# Reshaping a minibinder for an archaeal SCP2 domain

The target is an SCP2 sterol-binding domain-containing protein from a Candidatus Helarchaeota archaeon: MNLKEKMQIKALFYYVGRGLEVVSRSNEEFQETFETLDGIFQWHVGEVSMYLEAKEGIFDVHYDATHDEPDVTFTVEDIAIAKDILMGKMEGTAAYMSGDLGIAGDIQMGVKFAEVSGILVEELADLLS

The starting binder has 63 residues: MKRKLSKEQIIEIISEGIEILAKDEDITAEEALDYLIENGIFIELPKEKLETLKRVVEQILKQ

Co-folded model of the target and the binder:
């Protein structure tokens, strides 16, 4: 992973992660959607990592960090695919079905997370265009 | 379905991310923003919104 790719992924991780933190604290409908999806969601894209803690619909994000015992681990090896997922150009569930997004641990929880967080990513993309 | 984030919140999040990226990579905020724009990561913003975002980011990072 070169410096340019690393910068792109770090920025997108912050964009999505901070968006989740903000919306989870300001939107009751979002809180209700995620209130039963408690867990630690670890992400790896090349050398870049972050994990999210979800509890009672509230998200807290830890950038450049790896949790010791995540409930779910997402892995994307192809940087172009990772950018498409994080920018809302490719659905996370579609990427999982094609084998481009790895989900380890609680697969059902991971698929549910990807489904619901994908809606937020698409909303962010629509608002900026 | 109700909108989950306002445009103001999104711009603030983007500005914060540029600041963090600049600090992490030891580059200027302008360089970080230019890298992100050049690679299409800031989702097809109109040119005038990008210039406004650039000014906001520069002001935040002068703190």
């Amino acid at each position: 992973m070169n410096l340019k790719e690393k910068m792109q992924i770090k920025a997108l991780f912050y964009y999505v992660g901070r968006g989740l933190e903000v919306v989870s604290r300001s939107n009751e409908e979002f809180q209700e959607t995620f209130e039963t999806l408690d867990g630690i969601f670890q992400w790896h894209v090349g050398e870049v990592s972050m994990y999210l803690e979800a509890k009672e619909g509230i998200f807290d994000v830890h950038y450049d960090a790896t949790h010791d015992e995540p409930d779910v681990t997402f892995t994307v090896e192809d940087i172009a695919i990772a950018k498409d997922i994080l920018m809302g150009k490719m659905e996370g569930t579609a990427a999982y079905m094609s084998g481009d997004l790895g989900i380890a641990g609680d697969i059902q929880m991971g698929v549910k997370f990807a489904e619901v967080s994908g809606i937020l990513v698409e909303e962010l993309a629509d608002l900026l265009s | 379905m109700k909108r989950k984030l306002s445009k103001e919140q999104i711009i603030e999040i983007i500005s914060e991310g540029i600041e963090i990226l600049a600090k992490d990579e030891d580059i200027t905020a302008e360089e970080a923003l230019d890298y992100l724009i050049e690679n299409g990561i800031f989702i097809e913003l109109p040119k005038e919104k990008l210039e406004t975002l650039k000014r906001v980011v520069e002001q935040i990072l002068k703190q």

The site is largely helical. The target offers nonpolar side chains, including Met7, Tyr14, Tyr15, Val23 and Leu127, alongside charged ones such as Lys6, Lys10 and Glu123. All structures here are computed, and each change's effect is inferred from those predictions rather than measured.

Changes are always in the binder, and the partners they touch are the target's. Each mutant is compared with the parent, the best design so far.

## D24N, E25A, E44A, L45F

Q: Binder Asp24 sits near the like-charged Asp64, while Glu25 salt-bridges Lys6 and Lys10 and touches Met7. Glu44 grazes Leu128, and Leu45 rests against it. How would these changes affect predicted engagement?

A: They weaken it. The mutant's pose is too uncertain to read, but alanine cannot form Glu25's salt bridges, a plausible cost.

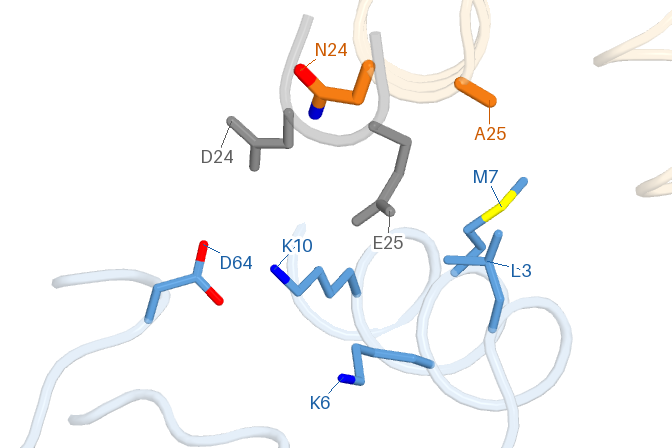
E25A and D24N near target Lys6, Lys10 and Asp64, with old side chains gray, new ones orange and target residues blue. In every panel, a dashed line is a polar contact in that particular model; the text follows the consensus of the predictions, so the two can differ.

## L5R, E25D

Q: Binder Leu5, in the opening loop, lies against Val22 and Val23; Glu25 pairs with Lys6 and Lys10. Is predicted binding stronger or weaker?

A: Weaker, with no reliable pose. Arginine brings charge to a greasy patch, and aspartate may be too short for the lysines.

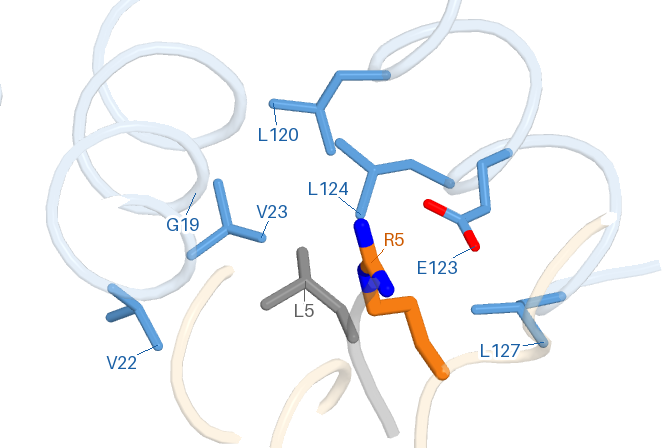
L5R laid onto the parent's pose, near target Val22 and Val23.

## I20P, L21F

Q: In the binder's first helix, Ile20 touches Tyr14 and Leu21 touches Met7. Would swapping in this mutant improve our predicted hit?

A: No, it is a setback, and the placement is uncertain. Proline tends to disrupt helices, and phenylalanine may crowd its neighbors.

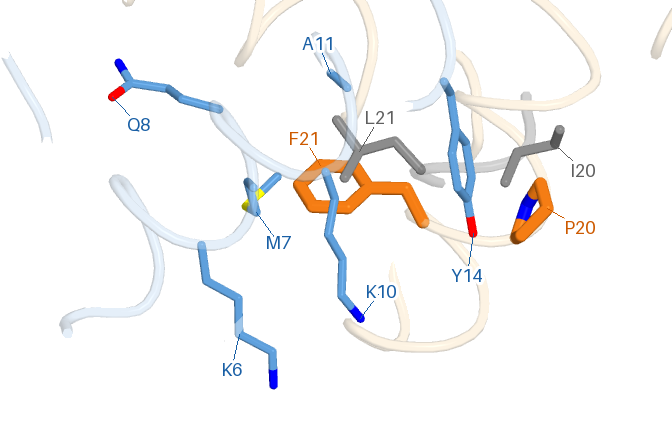
L21F and I20P near target Met7 and Tyr14.

## E16I, I27V

Q: Binder Glu16 lies against Tyr14, hydrogen-bonds to it and salt-bridges Arg18. Loop residue Ile27 touches Met7. What happens to predicted engagement?

A: It weakens. No trustworthy pose emerges, though isoleucine cannot supply those polar bonds and valine has less reach.

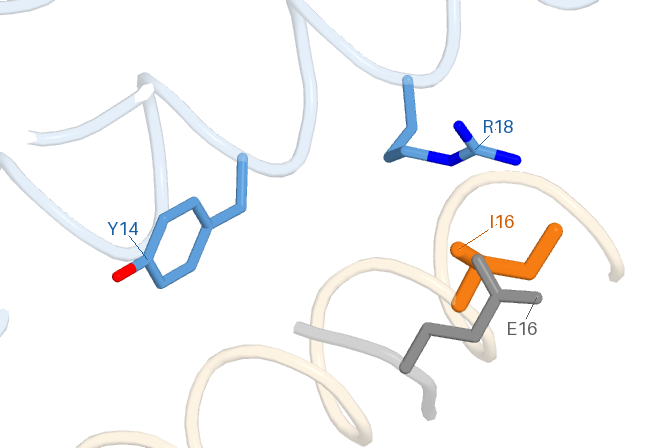
E16I near target Tyr14 and Arg18.

## R3K, I10M

Q: Binder Arg3 brushes Asn27 and Glu123, while Ile10, in the first helix, meets Leu124 and Leu127. Stronger or weaker predicted binding?

A: Neither; about equal, so the parent stays. The pose is uncertain, but both changes preserve their residue's chemical character.

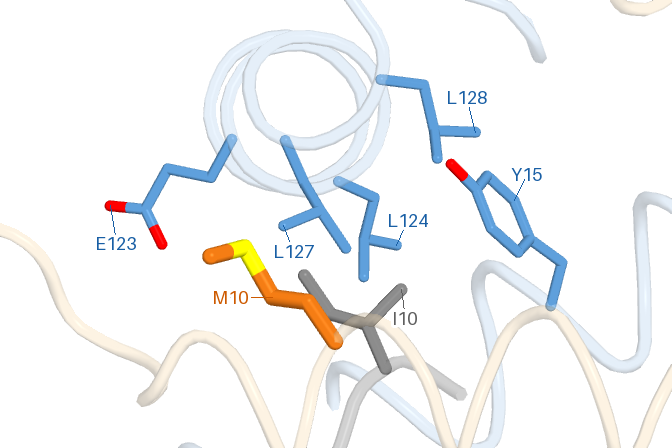
I10M near target Leu124 and Leu127.

## I10V, Y35H

Q: Binder Ile10 meets those same leucines, and Tyr35, in the second helix, covers target Lys4 and Met7. Would this mutant improve our predicted hit?

A: No, it is a lateral move. Both positions may tolerate smaller side chains, though no dependable pose supports this.

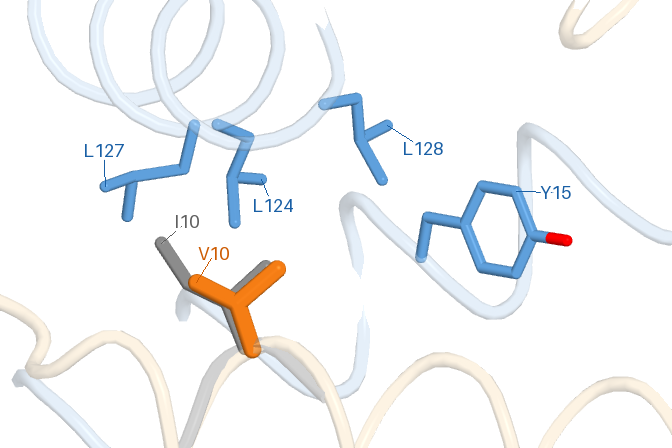
I10V near target Leu124 and Leu127.

## K4R, E16L, E25I, L45W

Q: Binder Lys4 touches Val23, Phe30 and Glu123. Glu16 bonds to Tyr14 and Arg18, Glu25 to Lys6 and Lys10, and Leu45 meets Leu128. How does predicted engagement respond?

A: It weakens, and the pose is unresolved. Removing two glutamates that face positive charges may contribute.

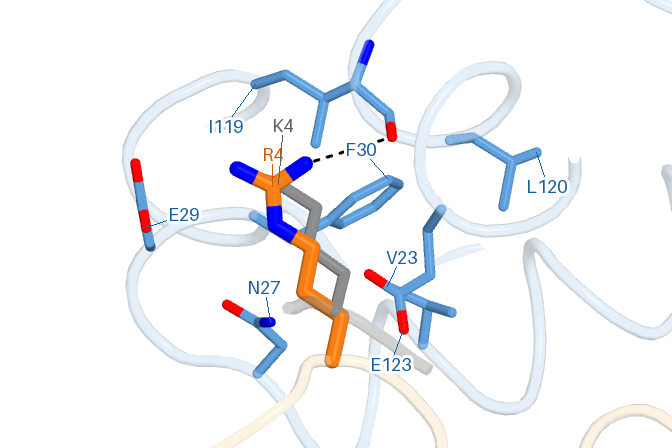
K4R near target Val23, Phe30 and Glu123.

## E25K, E44Q

Q: Binder Glu25 pairs with Lys6 and Lys10, whereas Glu44 only skims Leu128. Is modelled binding stronger or weaker?

A: Weaker. Without a reliable pose we can only infer why: a lysine facing two lysines should be repelled.

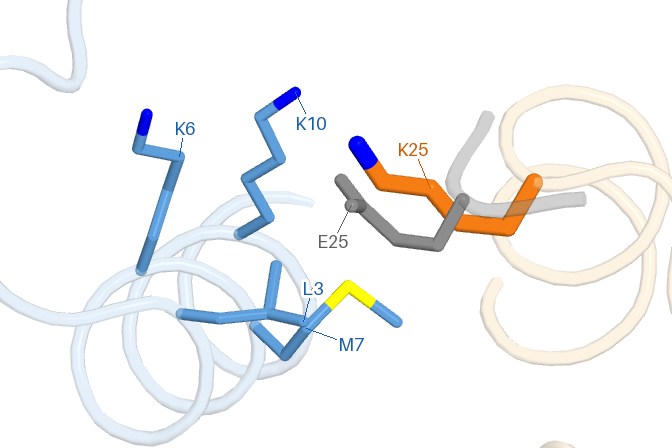
E25K near target Lys6 and Lys10.

## K7G, I41V

Q: Binder Lys7, in the first helix, leans on Leu127; loop residue Ile41 meets Gln8 and Leu12. Would this swap improve our predicted hit?

A: No, it is a setback, with an uncertain placement. Both changes remove contact surface, and glycine may loosen the helix.

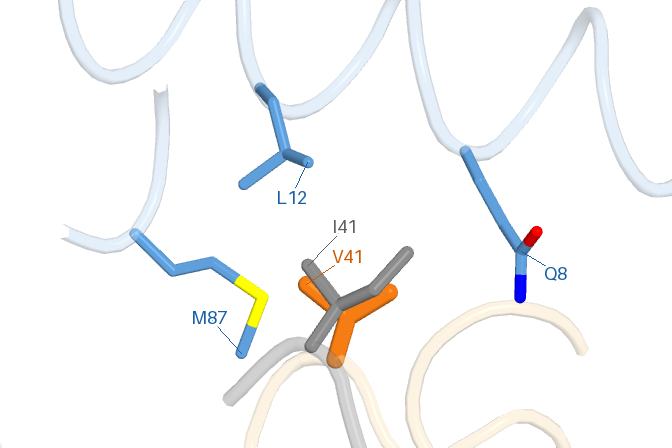
I41V near target Gln8 and Leu12.

## K4Y, E44D

Q: Binder Lys4 lies against Val23, Phe30 and Glu123, with a backbone hydrogen bond to the last. Glu44 grazes Leu128. How would these changes alter predicted engagement?

A: They strengthen it, and this mutant becomes the parent. Tyr4 keeps those contacts and adds Asn27 and Ile119, while Asp44 salt-bridges Lys89. A ring may suit this largely nonpolar patch, but either change could be responsible.

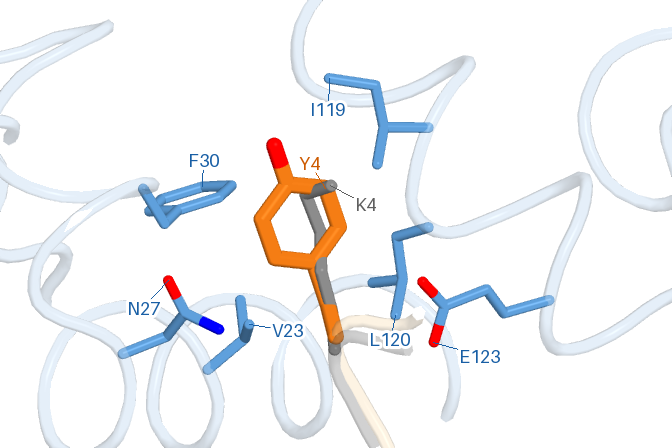
K4Y among target Val23, Asn27, Phe30, Ile119 and Glu123.

## E16Q, Y35I

Q: Binder Glu16 now salt-bridges Arg18, and Tyr35 covers target Lys4 and Met7. Stronger or weaker predicted binding?

A: Neither; about equal, and the parent stays. Gln16 trades the salt bridge for a hydrogen bond and contact with Tyr14, while Ile35 retains only Met7. Gains and losses may cancel.

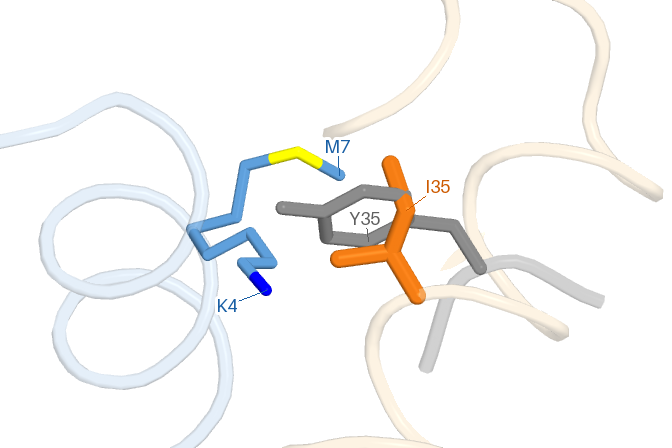
Y35I near target Lys4 and Met7.

## L21I, Y35I

Q: Binder Leu21 touches Met7 and Lys10, and Tyr35 covers target Lys4 and Met7. Would this mutant improve our predicted hit?

A: Yes, an improvement, and it becomes the parent. Ile21 adds Ala11, and Ile35 keeps both partners. Isoleucine's branching may fit better at position 21, though neither change is tested alone.

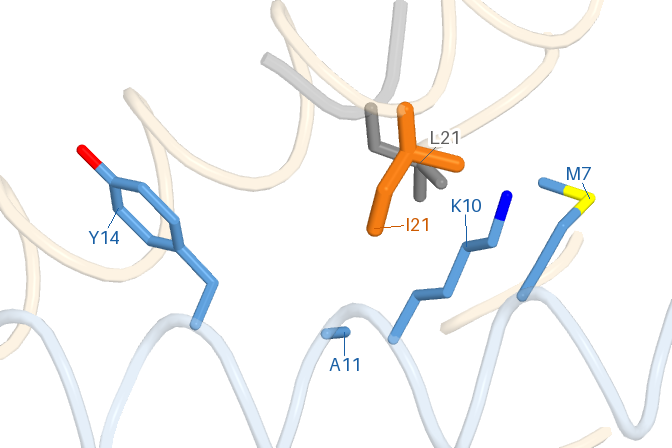
L21I near target Met7, Lys10 and Ala11.

## I20S, K49E

Q: Binder Ile20 rests on Tyr14. Lys49, in the third helix, touches Ser129 and hydrogen-bonds to its backbone. What happens to predicted engagement?

A: It weakens. Neither new residue holds a lasting contact. Serine probably covers the ring poorly, and glutamate cannot donate lysine's hydrogen bond.

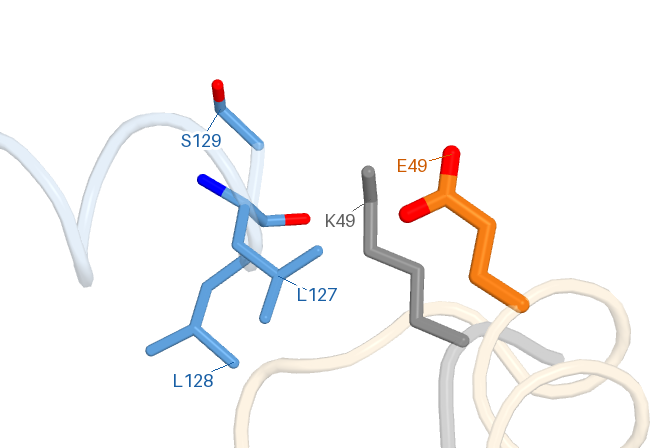
K49E near target Leu127, Leu128 and Ser129.

## Y4L, I27M, N39A, I41L

Q: Binder Tyr4 touches Val23, Asn27, Phe30 and Ile119, and Ile27 skims Met7. Asn39 meets target Lys4 and makes a backbone hydrogen bond with Gln8; Ile41 touches Gln8, Leu12 and Met87. Is predicted binding stronger or weaker?

A: Stronger, so all four carry forward. Leu4 meets Val23, Leu120 and Glu123, and Met27 settles against Met7. Ala39 touches target Lys4 and Gln8, and Leu41 meets Leu12 and Tyr15. Better nonpolar fit is plausible, with no single change isolated.

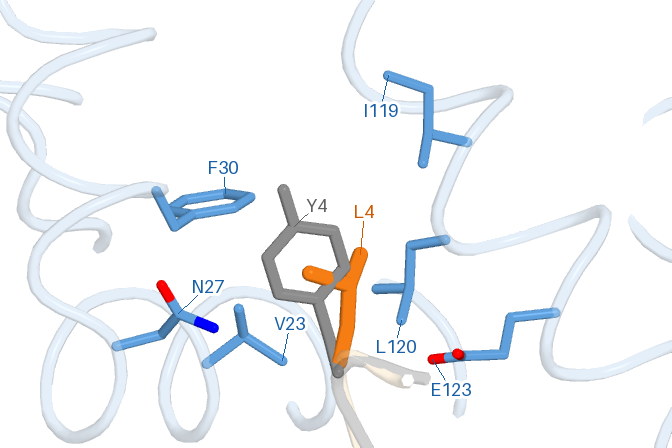
Y4L near target Val23, Leu120 and Glu123.

## L5M, I14M, E16R, D24E

Q: Binder Leu5 touches Val22, Val23 and Leu120, and Ile14 touches Tyr15. Glu16 hydrogen-bonds to Tyr14; Asp24 pairs with Lys10, near Asp64. Would this swap improve our predicted hit?

A: No, it is a setback. Met14 adds Leu127 and Leu128, and Glu24 keeps the same neighbors. However, Met5 trades Val22 and Leu120 for Gly19, and Arg16 loses the hydrogen bond. Those losses may outweigh the gains.

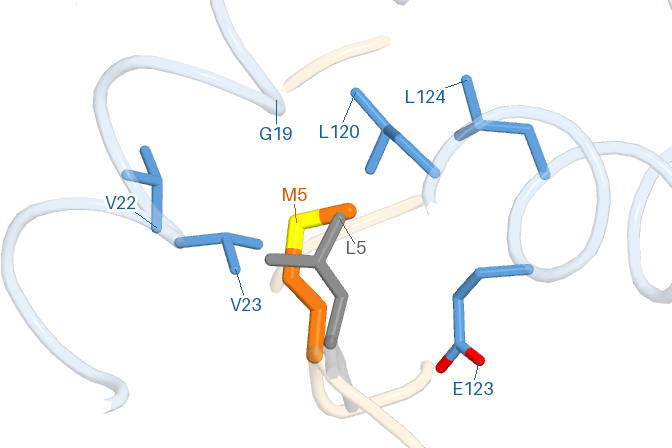
L5M near target Gly19, Val22, Val23 and Leu120.

## L4T, L36F

Q: Binder Leu4 meets Val23, Leu120 and Glu123. Leu36, in the second helix, touches Met7, Gln8 and Ala11. How does predicted engagement change?

A: It weakens sharply. Thr4 gains a hydrogen bond to Glu123, but Phe36 keeps only Ala11. The ring may fit poorly, and threonine offers less nonpolar surface.

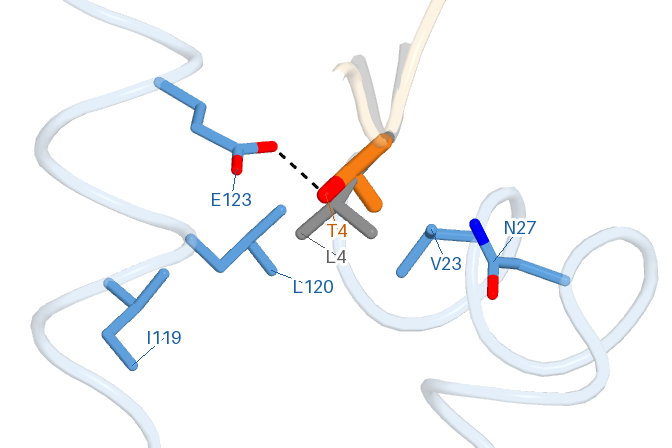
L4T near target Val23, Leu120 and Glu123.

## L45M, P46S

Q: In the loop before the binder's third helix, Leu45 rests against Leu128 and Pro46 brushes Ser129. Stronger or weaker predicted binding?

A: Much stronger, making this the parent. Met45 still meets Leu128, and Ser46 has no persistent partner, so local contacts do not explain the gain. A more flexible loop might let the binder reseat: far away, its Met1, Leu4 and Leu5 gain Thr33, Ile119 and Tyr15, respectively.

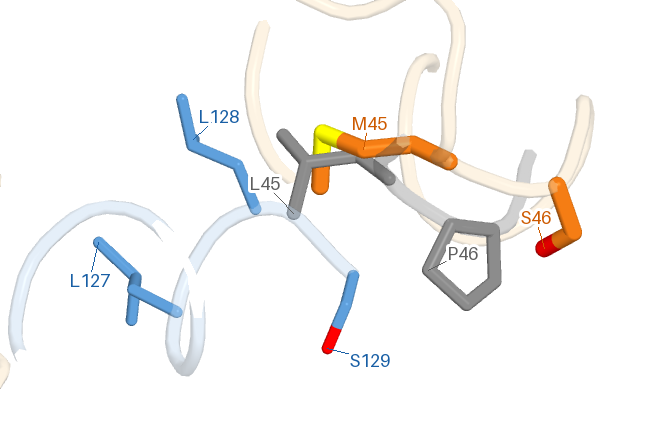
L45M and P46S near target Leu128 and Ser129.

## E16A, L36M, A39Y, L41E

Q: Binder Glu16 bonds to Tyr14, and Leu36 touches Met7, Gln8 and Ala11. Ala39 meets target Lys4 and Gln8, and Leu41 meets Leu12. Would this mutant improve our predicted hit?

A: No, it is a large setback. Ala16 and Tyr39 hold no lasting contacts, Met36 loses Ala11, and Glu41 merely grazes Gln8. Putting charge beside Leu12 is one likely cost among several.

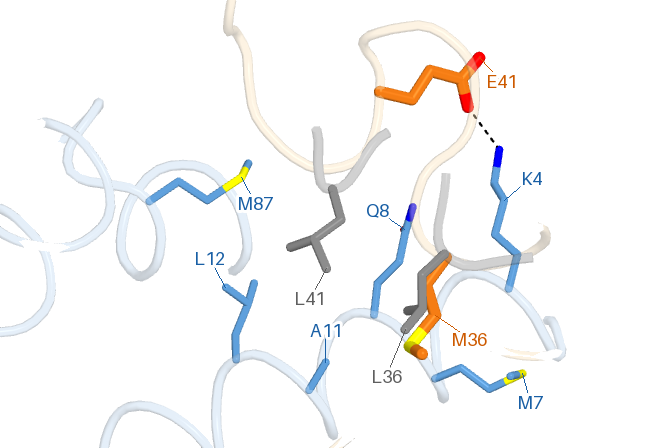
L36M and L41E near target Met7, Gln8, Ala11 and Leu12.

## K2E, R3L, L4I, D24N

Q: Binder Lys2 and Arg3 brush Glu123. Leu4 nestles among Val23, Phe30, Ile119 and Leu120, and Asp24 sits near Asp64. How would these changes affect predicted engagement?

A: They weaken it, and the pose shifts. Leu3 takes over Phe30, Ile119 and Leu120, while Ile4 only grazes Asn27. Glu2 skims Glu29, and Asn24 meets Tyr14. The loop seems to slip out of register, giving up its backbone hydrogen bonds to Glu123.

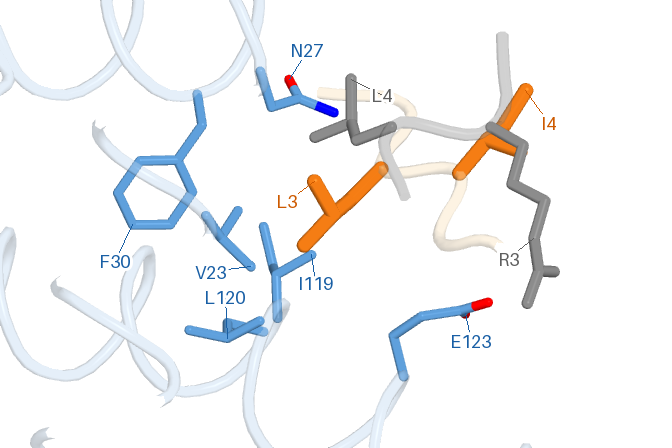
L4I and R3L near target Phe30, Ile119 and Leu120, with the parent laid onto the new pose.

## What this target wants

The best design is the L45M, P46S mutant, which also inherits K4L, L21I, I27M, Y35I, N39A, I41L and E44D relative to the start. Its predicted binding is far better, and its modelled interface is confident.

Its sequence is: MKRLLSKEQIIEIISEGIEIIAKDEDMTAEEALDILIEAGLFIDMSKEKLETLKRVVEQILKQ

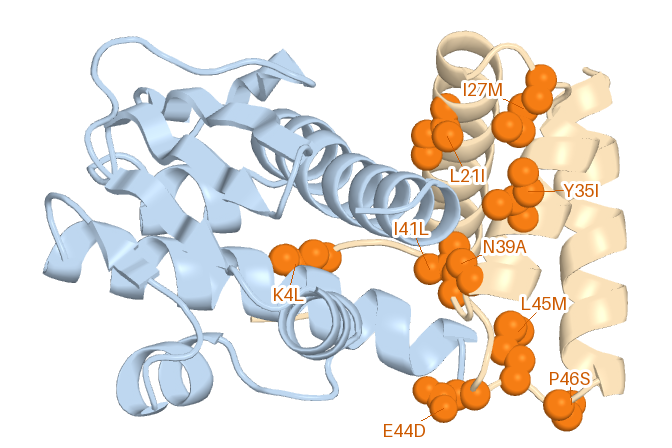
The final complex, with the target pale blue, the binder pale orange and side chains that differ from the start as orange spheres.

The predictions favor a long nonpolar interface, although changes made together leave individual roles uncertain. Binder Leu4 and Leu5 cover the patch around target Val23 and Leu120, with their backbones bonded to target Glu123. Binder Ile10, Ile13, Ile14 and Ile20 run along the target's Leu127, Tyr15 and Tyr14. Binder Ile21, Met27, Ile35 and Leu36 surround target Met7, with small Ala39 nearby, while binder Leu41 and Met45 meet target Leu12 and Leu128.

The favored polar residues complement their partners: binder Glu25 faces target Lys6 and Lys10, and binder Asp44 faces target Lys89. Binder position 16 suits glutamate, or perhaps glutamine, beside target Tyr14, and binder Lys49 bonds to the target's terminal backbone.

The predictions argue against replacing binder Glu25 or Leu36, putting charge at binder positions 5 or 41, proline or serine at 20, rings at 45, and changes that shift the opening loop's register.